Student: The target is a PBS lyase HEAT domain protein repeat-containing protein from Methanomicrobiales, possibly just one domain of it: MATLDDIDTLRDDRDIDGLIRALDDTDEHVRAQAALSLGTIADPKAREPLDRMRNEDPSPSAREAAGTAYKWLVGRLQEVEVSRRPGTPPNR

The starting design is an 85-residue minibinder: KSIKEWEKIAEERGDLFLALMLDNMASVLEILERAKKGEISKVWHKLYLEFFKDLYEYIKERAGEEDEELLEDIEEALEEFESVN

A model of the two together, with the target as the first chain:
């Protein structure tokens, strides 16, 4: 069982695998903080875990947090993909 | 202007990625409004406030001069929710 301070450390270290493991913690607040941290980092590895959590987590509040993180992450991933194409400036 | 109004402006400019990012920020603000009504615990409020700050930093890093008013309006929203204890 991780603490919220443990999640802050994982986030600061950008430990994606550690954060994904924290999505399975027994504490719904730990799971939610891990989800939001993964959304902020927006690493593609988190897409499937967040998609699963937003649909399957037993806590309605944790599902909401995962959904919020997932929505941001997907938008970030789409932006990166478009930025690799010529002629689509990010800030117009 | 509200974040939702800025989202519409971004759509009208054809800036679809900014519009998507602002839609996400608006969703987070709706959750934070529930904190002001006492509908979510202080733990959840803190988690979403930290997330909102991270989203703002992302947008700020990408902002140009044309986004100065947008950034000011986001900061006003942030200050409103930071003052909630």
């Amino acid at each position: 069982m991780a603490t919220l301070d443990d999640i802050d450390t994982l986030r600061d270290d950008r430990d994606i695998d550690g954060l994904i493991r924290a999505l399975d913690d027994t504490d719904e607040h730990v799971r939610a903080q891990a989800a939001l941290s993964l959304g902020t980092i927006a690493d593609p590895k988190a897409r499937e875990p967040l998609d699963r959590m937003r649909n399957e987590d037993p806590s309605p509040s944790a599902r909401e947090a995962a959904g919020t993180a997932y929505k941001w992450l997907v938008g970030r991933l789409q932006e990166v993909e478009v930025s690799r194409r010529p002629g689509t400036p990010p800030n117009r | 202007k509200s974040i939702k109004e800025w989202e519409k402006i971004a759509e009208e400019r054809g800036d679809l990625f900014l519009a998507l990012m602002l839609d996400n920020m608006a969703s987070v603000l709706e959750i934070l409004e529930r904190a002001k009504k006492g509908e979510i615990s202080k733990v959840w409020h803190k988690l979403y406030l930290e997330f909102f700050k991270d989203l703002y930093e992302y947008i700020k890093e990408r902002a140009g001069e044309e986004d100065e008013e947008l950034l000011e309006d986001i900061e006003e929203a942030l200050e409103e929710f930071e003052s909630v204890n």

How does it sit on the target?

Tutor: All structures and binding changes here are computed predictions, not measurements. The binder lays helices 2 and 3 against the target's helices. Its M21, N24, F51, L55 and Y58 surround target W72, while its W44 rests among target E28, H29, A32 and S61. Binder D23, R34, D54 and R62 form salt bridges with target K71, E64, R11 and E79, respectively.

Student: Binder L55, in helix 3, rests against target W72. Is L55F likely to reinforce the interaction?

Tutor: No, it likely undermines it. Phenylalanine still touches W72, so the contacts don't explain the loss, though a bulky, rigid ring may fit this spot poorly. The start remains the running best.

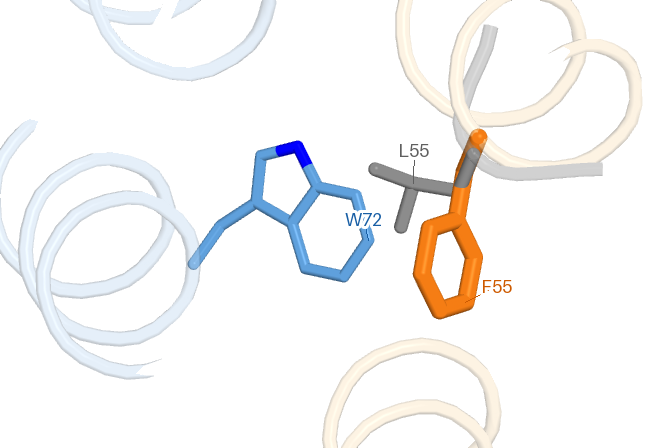
L55F beside target W72, with the old side chain gray, the new one orange and the target blue. These views use one predicted model apiece and draw its polar contacts as dashes; the text counts only contacts that most of the models share.

Student: Binder A63, in a loop, just grazes target N91. Will A63L let the binder engage more strongly?

Tutor: No, about as strongly, by prediction. Leucine finds no lasting partner on the target, which probably leaves its extra bulk unused. A63 stays.

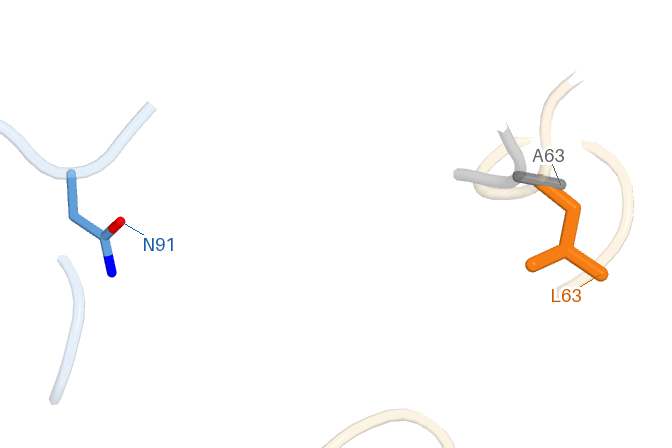
A63L with target N91.

Student: M21, in binder helix 2, lies against target W72. Would the M21H variant be a stronger or a weaker candidate?

Tutor: Stronger, the prediction suggests. Histidine hydrogen-bonds to target W72 and E79, although binder Y58 loses its hydrogen bond to target R76. A ring that can donate and accept hydrogen bonds seems to suit this partly polar patch better than methionine. M21H enters the running best.

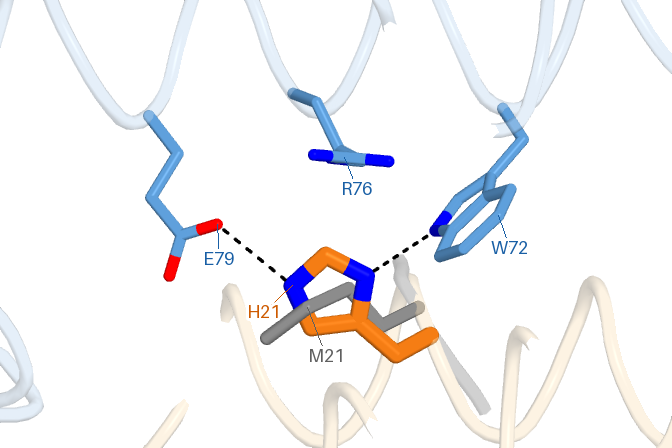
M21H with target W72, R76 and E79.

Student: One turn along, binder N24 now leans on target W72. Verdict on N24V?

Tutor: Predicted to be beneficial. Valine touches both K71 and W72 of the target, while binder Y48 slips off target T68. A small nonpolar residue plausibly matches the tryptophan ring and lysine's hydrocarbon stem better than an amide does. N24V is carried forward too.

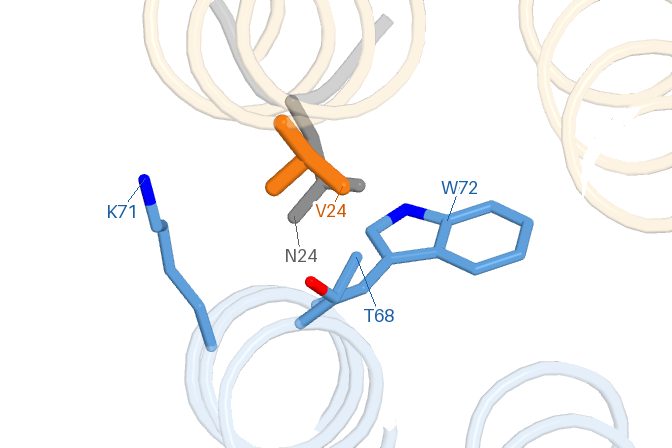
N24V with target T68, K71 and W72.

Student: Its neighbor D23 forms a salt bridge with target K71. Tell me what D23Y does to affinity.

Tutor: It lowers the predicted affinity. Tyrosine lies against K71 but cannot pair with its charge. Binder H21 and S27 lose their hydrogen bonds to target W72 and K71, respectively, and binder D54 loses touch with W72. Binder Y58 regains its bond to target R76, apparently too little compensation. D23 stays.

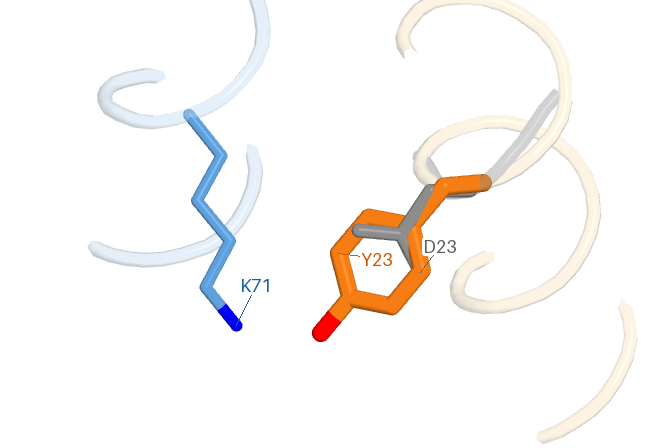
D23Y with target K71.

Student: V43, in binder helix 3, touches target H29. Gain, loss or no change from V43I?

Tutor: No change is predicted. Isoleucine meets the same histidine, so its extra carbon seems to add little. The running best keeps valine.

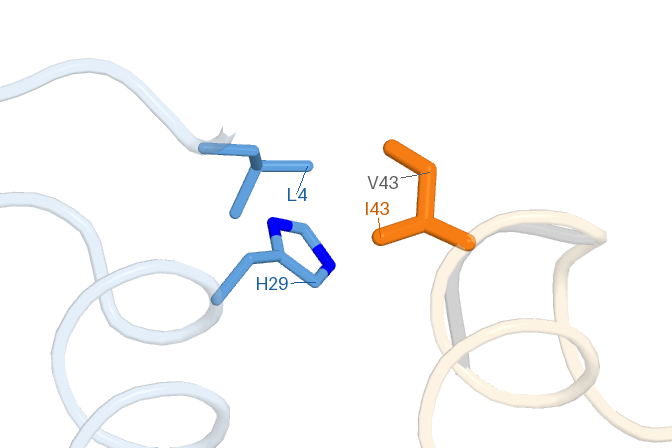
V43I with target L4 and H29.

Student: Binder D54, in helix 3, hydrogen-bonds to target T40 and sits against both T40 and W72. Is D54R likely to reinforce binding?

Tutor: No, it is expected to leave it as is. Arginine touches target T40 and R11 and forms a salt bridge with target D12. However, it brings positive charge close to R11, and binder R62 loses its bridge to target E79. These effects may cancel, and the mutation is not kept.

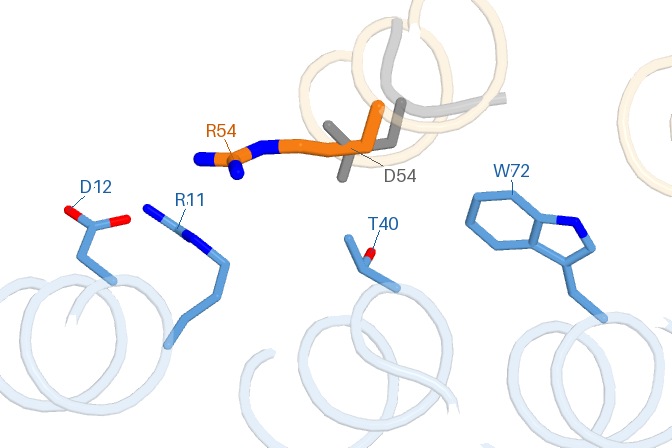
D54R with target R11, D12, T40 and W72.

Student: Back to binder V43, against target H29. Will V43Q make the binder engage more strongly?

Tutor: No, about as strongly in the model. Glutamine reaches target L4 as well as H29, but that extra contact seems worth little. Valine stays.

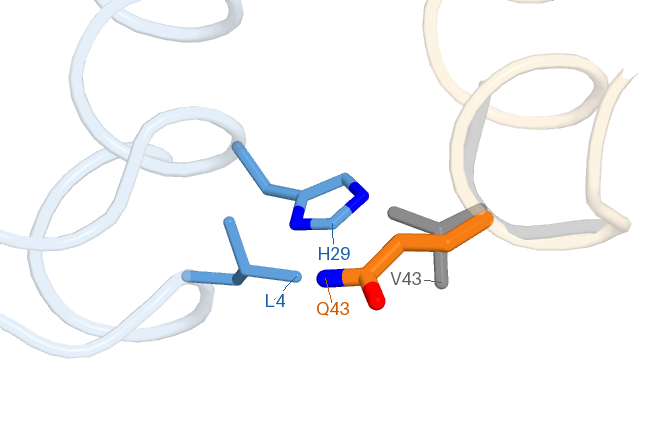
V43Q with target L4 and H29.

Student: I40, in a binder loop, has no lasting contact with the target. Would I40L make a stronger or a weaker candidate?

Tutor: Stronger, as modelled. Leucine makes no lasting contact either, so the interface doesn't explain this. It might help the loop position the helices, but that is conjecture. I40L joins M21H and N24V in the running best.

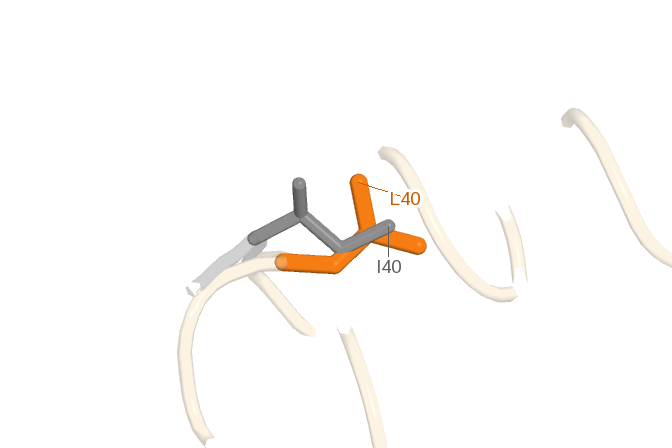
I40L, with no target residue near enough to be drawn.

Student: Binder S27, in helix 2, hydrogen-bonds to target K71. Verdict on S27D?

Tutor: Neutral, by prediction. Aspartate turns that bond into a salt bridge. K71 already pairs with binder D23, so a second acid may offer little more. S27 stays.

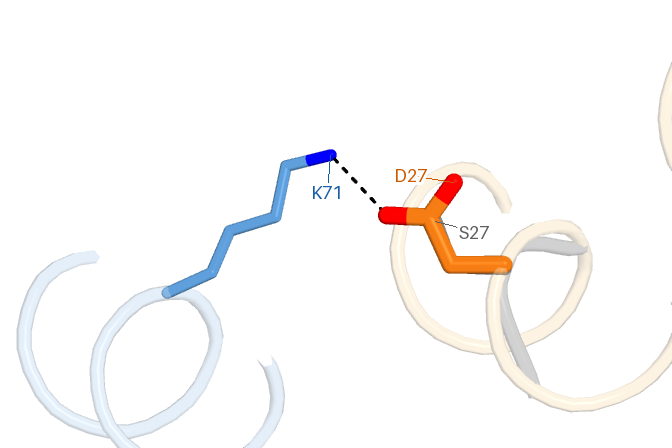
S27D with target K71.

Student: Binder W44, in helix 3, touches target E28, H29, A32 and S61, and hydrogen-bonds to H29. Tell me what W44F does to affinity.

Tutor: It leaves the computed affinity about unchanged. Phenylalanine gives up E28 and the hydrogen bond but still touches the other three, and binder L47 now reaches target A32. A smaller aromatic ring seems sufficient, though the running best keeps tryptophan.

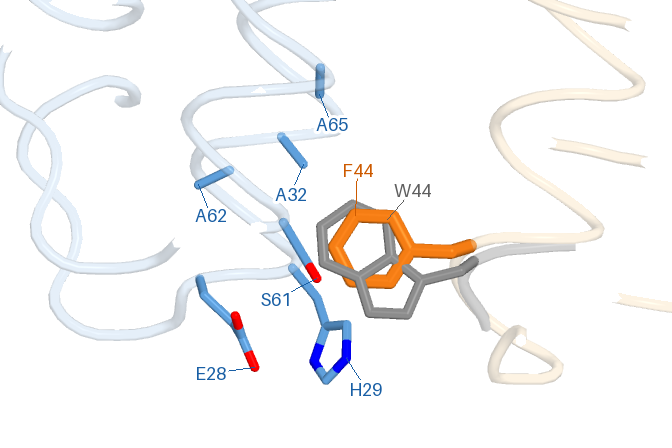
W44F with target E28, H29, A32, S61, A62 and A65.

Student: Binder H21 hydrogen-bonds to target W72 and E79 and rests on target R76. Gain, loss or no change from H21M?

Tutor: A predicted loss. Methionine only lies against W72, and binder D54 loses its own contact with that ring. This reversal supports the idea that histidine's polar bonds matter, even with the other mutations present. H21 stays.

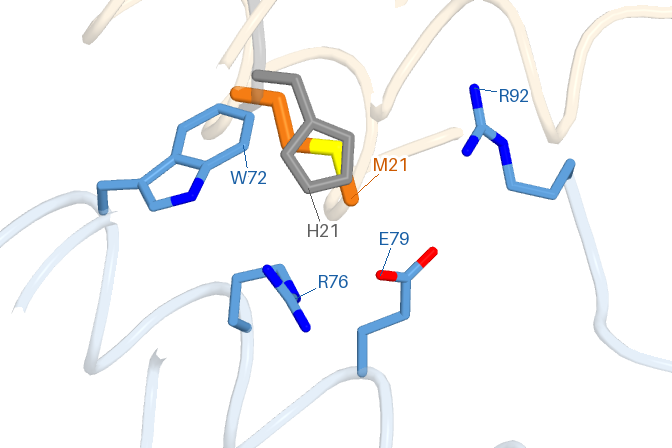
H21M with target W72, R76, E79 and R92.

Student: L20, in binder helix 2, covers target G75. Is L20I likely to reinforce the interaction?

Tutor: No, it is likely left as is. Isoleucine only skims target G75 and Q78, suggesting that a snug fit here is not critical. Leucine is retained.

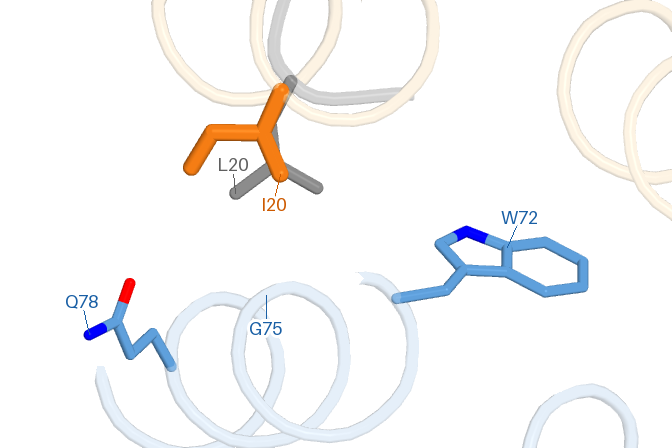
L20I with target W72, G75 and Q78.

Student: Binder V43 still touches target H29. With I40L in place, will V43I let the binder engage more strongly?

Tutor: No, it is again expected to bind about as strongly. Isoleucine keeps the H29 contact, and the position seems tolerant with either loop residue. The running best is unchanged.

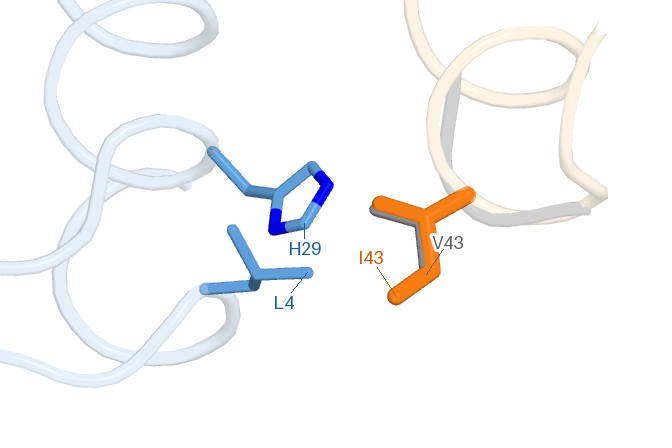
V43I with target L4 and H29.

Student: Binder Y58, in helix 3, lies against target W72 and R76 and hydrogen-bonds to target E79. Would Y58T be a stronger or a weaker candidate?

Tutor: Weaker, the prediction suggests. Threonine keeps only W72. Binder H21 also loses its bond to E79, and binder F17 leaves target Q78 and V82. Binder L20 gains contact with W72 and R76, and H21 settles against W72, but this apparently cannot replace tyrosine's long ring and well-placed hydroxyl. Y58 stays.

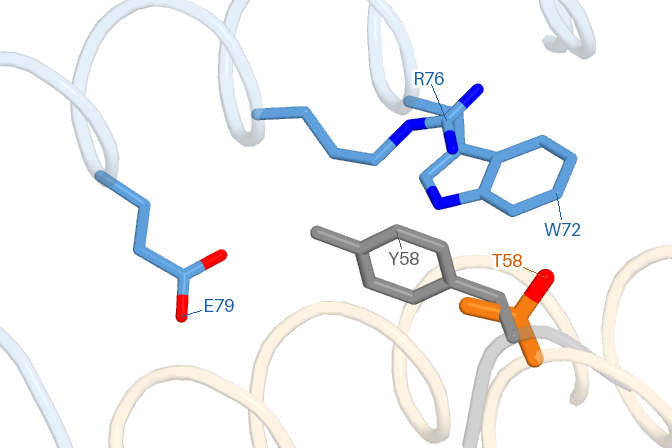
Y58T with target W72, R76 and E79.

Student: Binder L55 still rests on target W72. Verdict on L55Q?

Tutor: Neutral in the model. Glutamine keeps that contact. Binder H21 trades its hydrogen bond to W72 for packing against target W72 and G75, and binder M25 reaches W72, while binder D23 and S27 lose their bonds to target K71. The changes may balance. Given the phenylalanine result, size or shape probably matters more here than polarity. L55 stays.

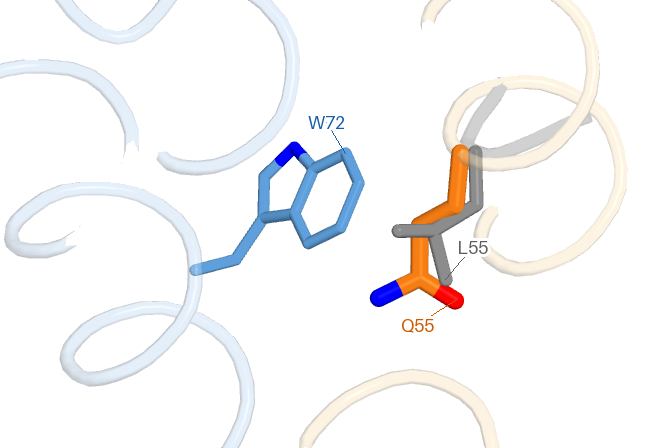
L55Q with target W72.

Student: Which design is best overall?

Tutor: The variant carrying M21H, N24V and I40L. Its interface is modelled with confidence, and it is predicted to bind far better than the start: KSIKEWEKIAEERGDLFLALHLDVMASVLEILERAKKGELSKVWHKLYLEFFKDLYEYIKERAGEEDEELLEDIEEALEEFESVN

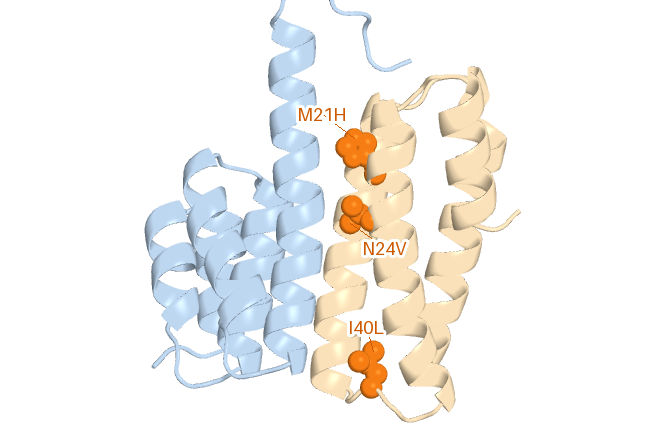
The whole final complex, with the target pale blue, the binder pale orange and the side chains changed by M21H, N24V and I40L as orange spheres.

Student: So what does this target want from a binder?

Tutor: The predictions favor enclosing target W72 while satisfying the charged residues around it. On the binder, that means a hydrogen-bonding histidine at 21, a small nonpolar residue at 24, an acid at 23 for target K71, and a tyrosine at 58 that reaches target R76 and E79. Leucine is favored over isoleucine at 40, for unclear reasons.

Binder F17, Y48 and F51 add aromatic packing, though no variant tests them, and either tryptophan or phenylalanine serves at 44. Positions 20, 27, 43, 54 and 63 accept the mutations tried without a predicted gain. The predictions argue against methionine at 21, replacing the acid at 23 with tyrosine, putting a bulky ring at 55, and shortening 58 to threonine.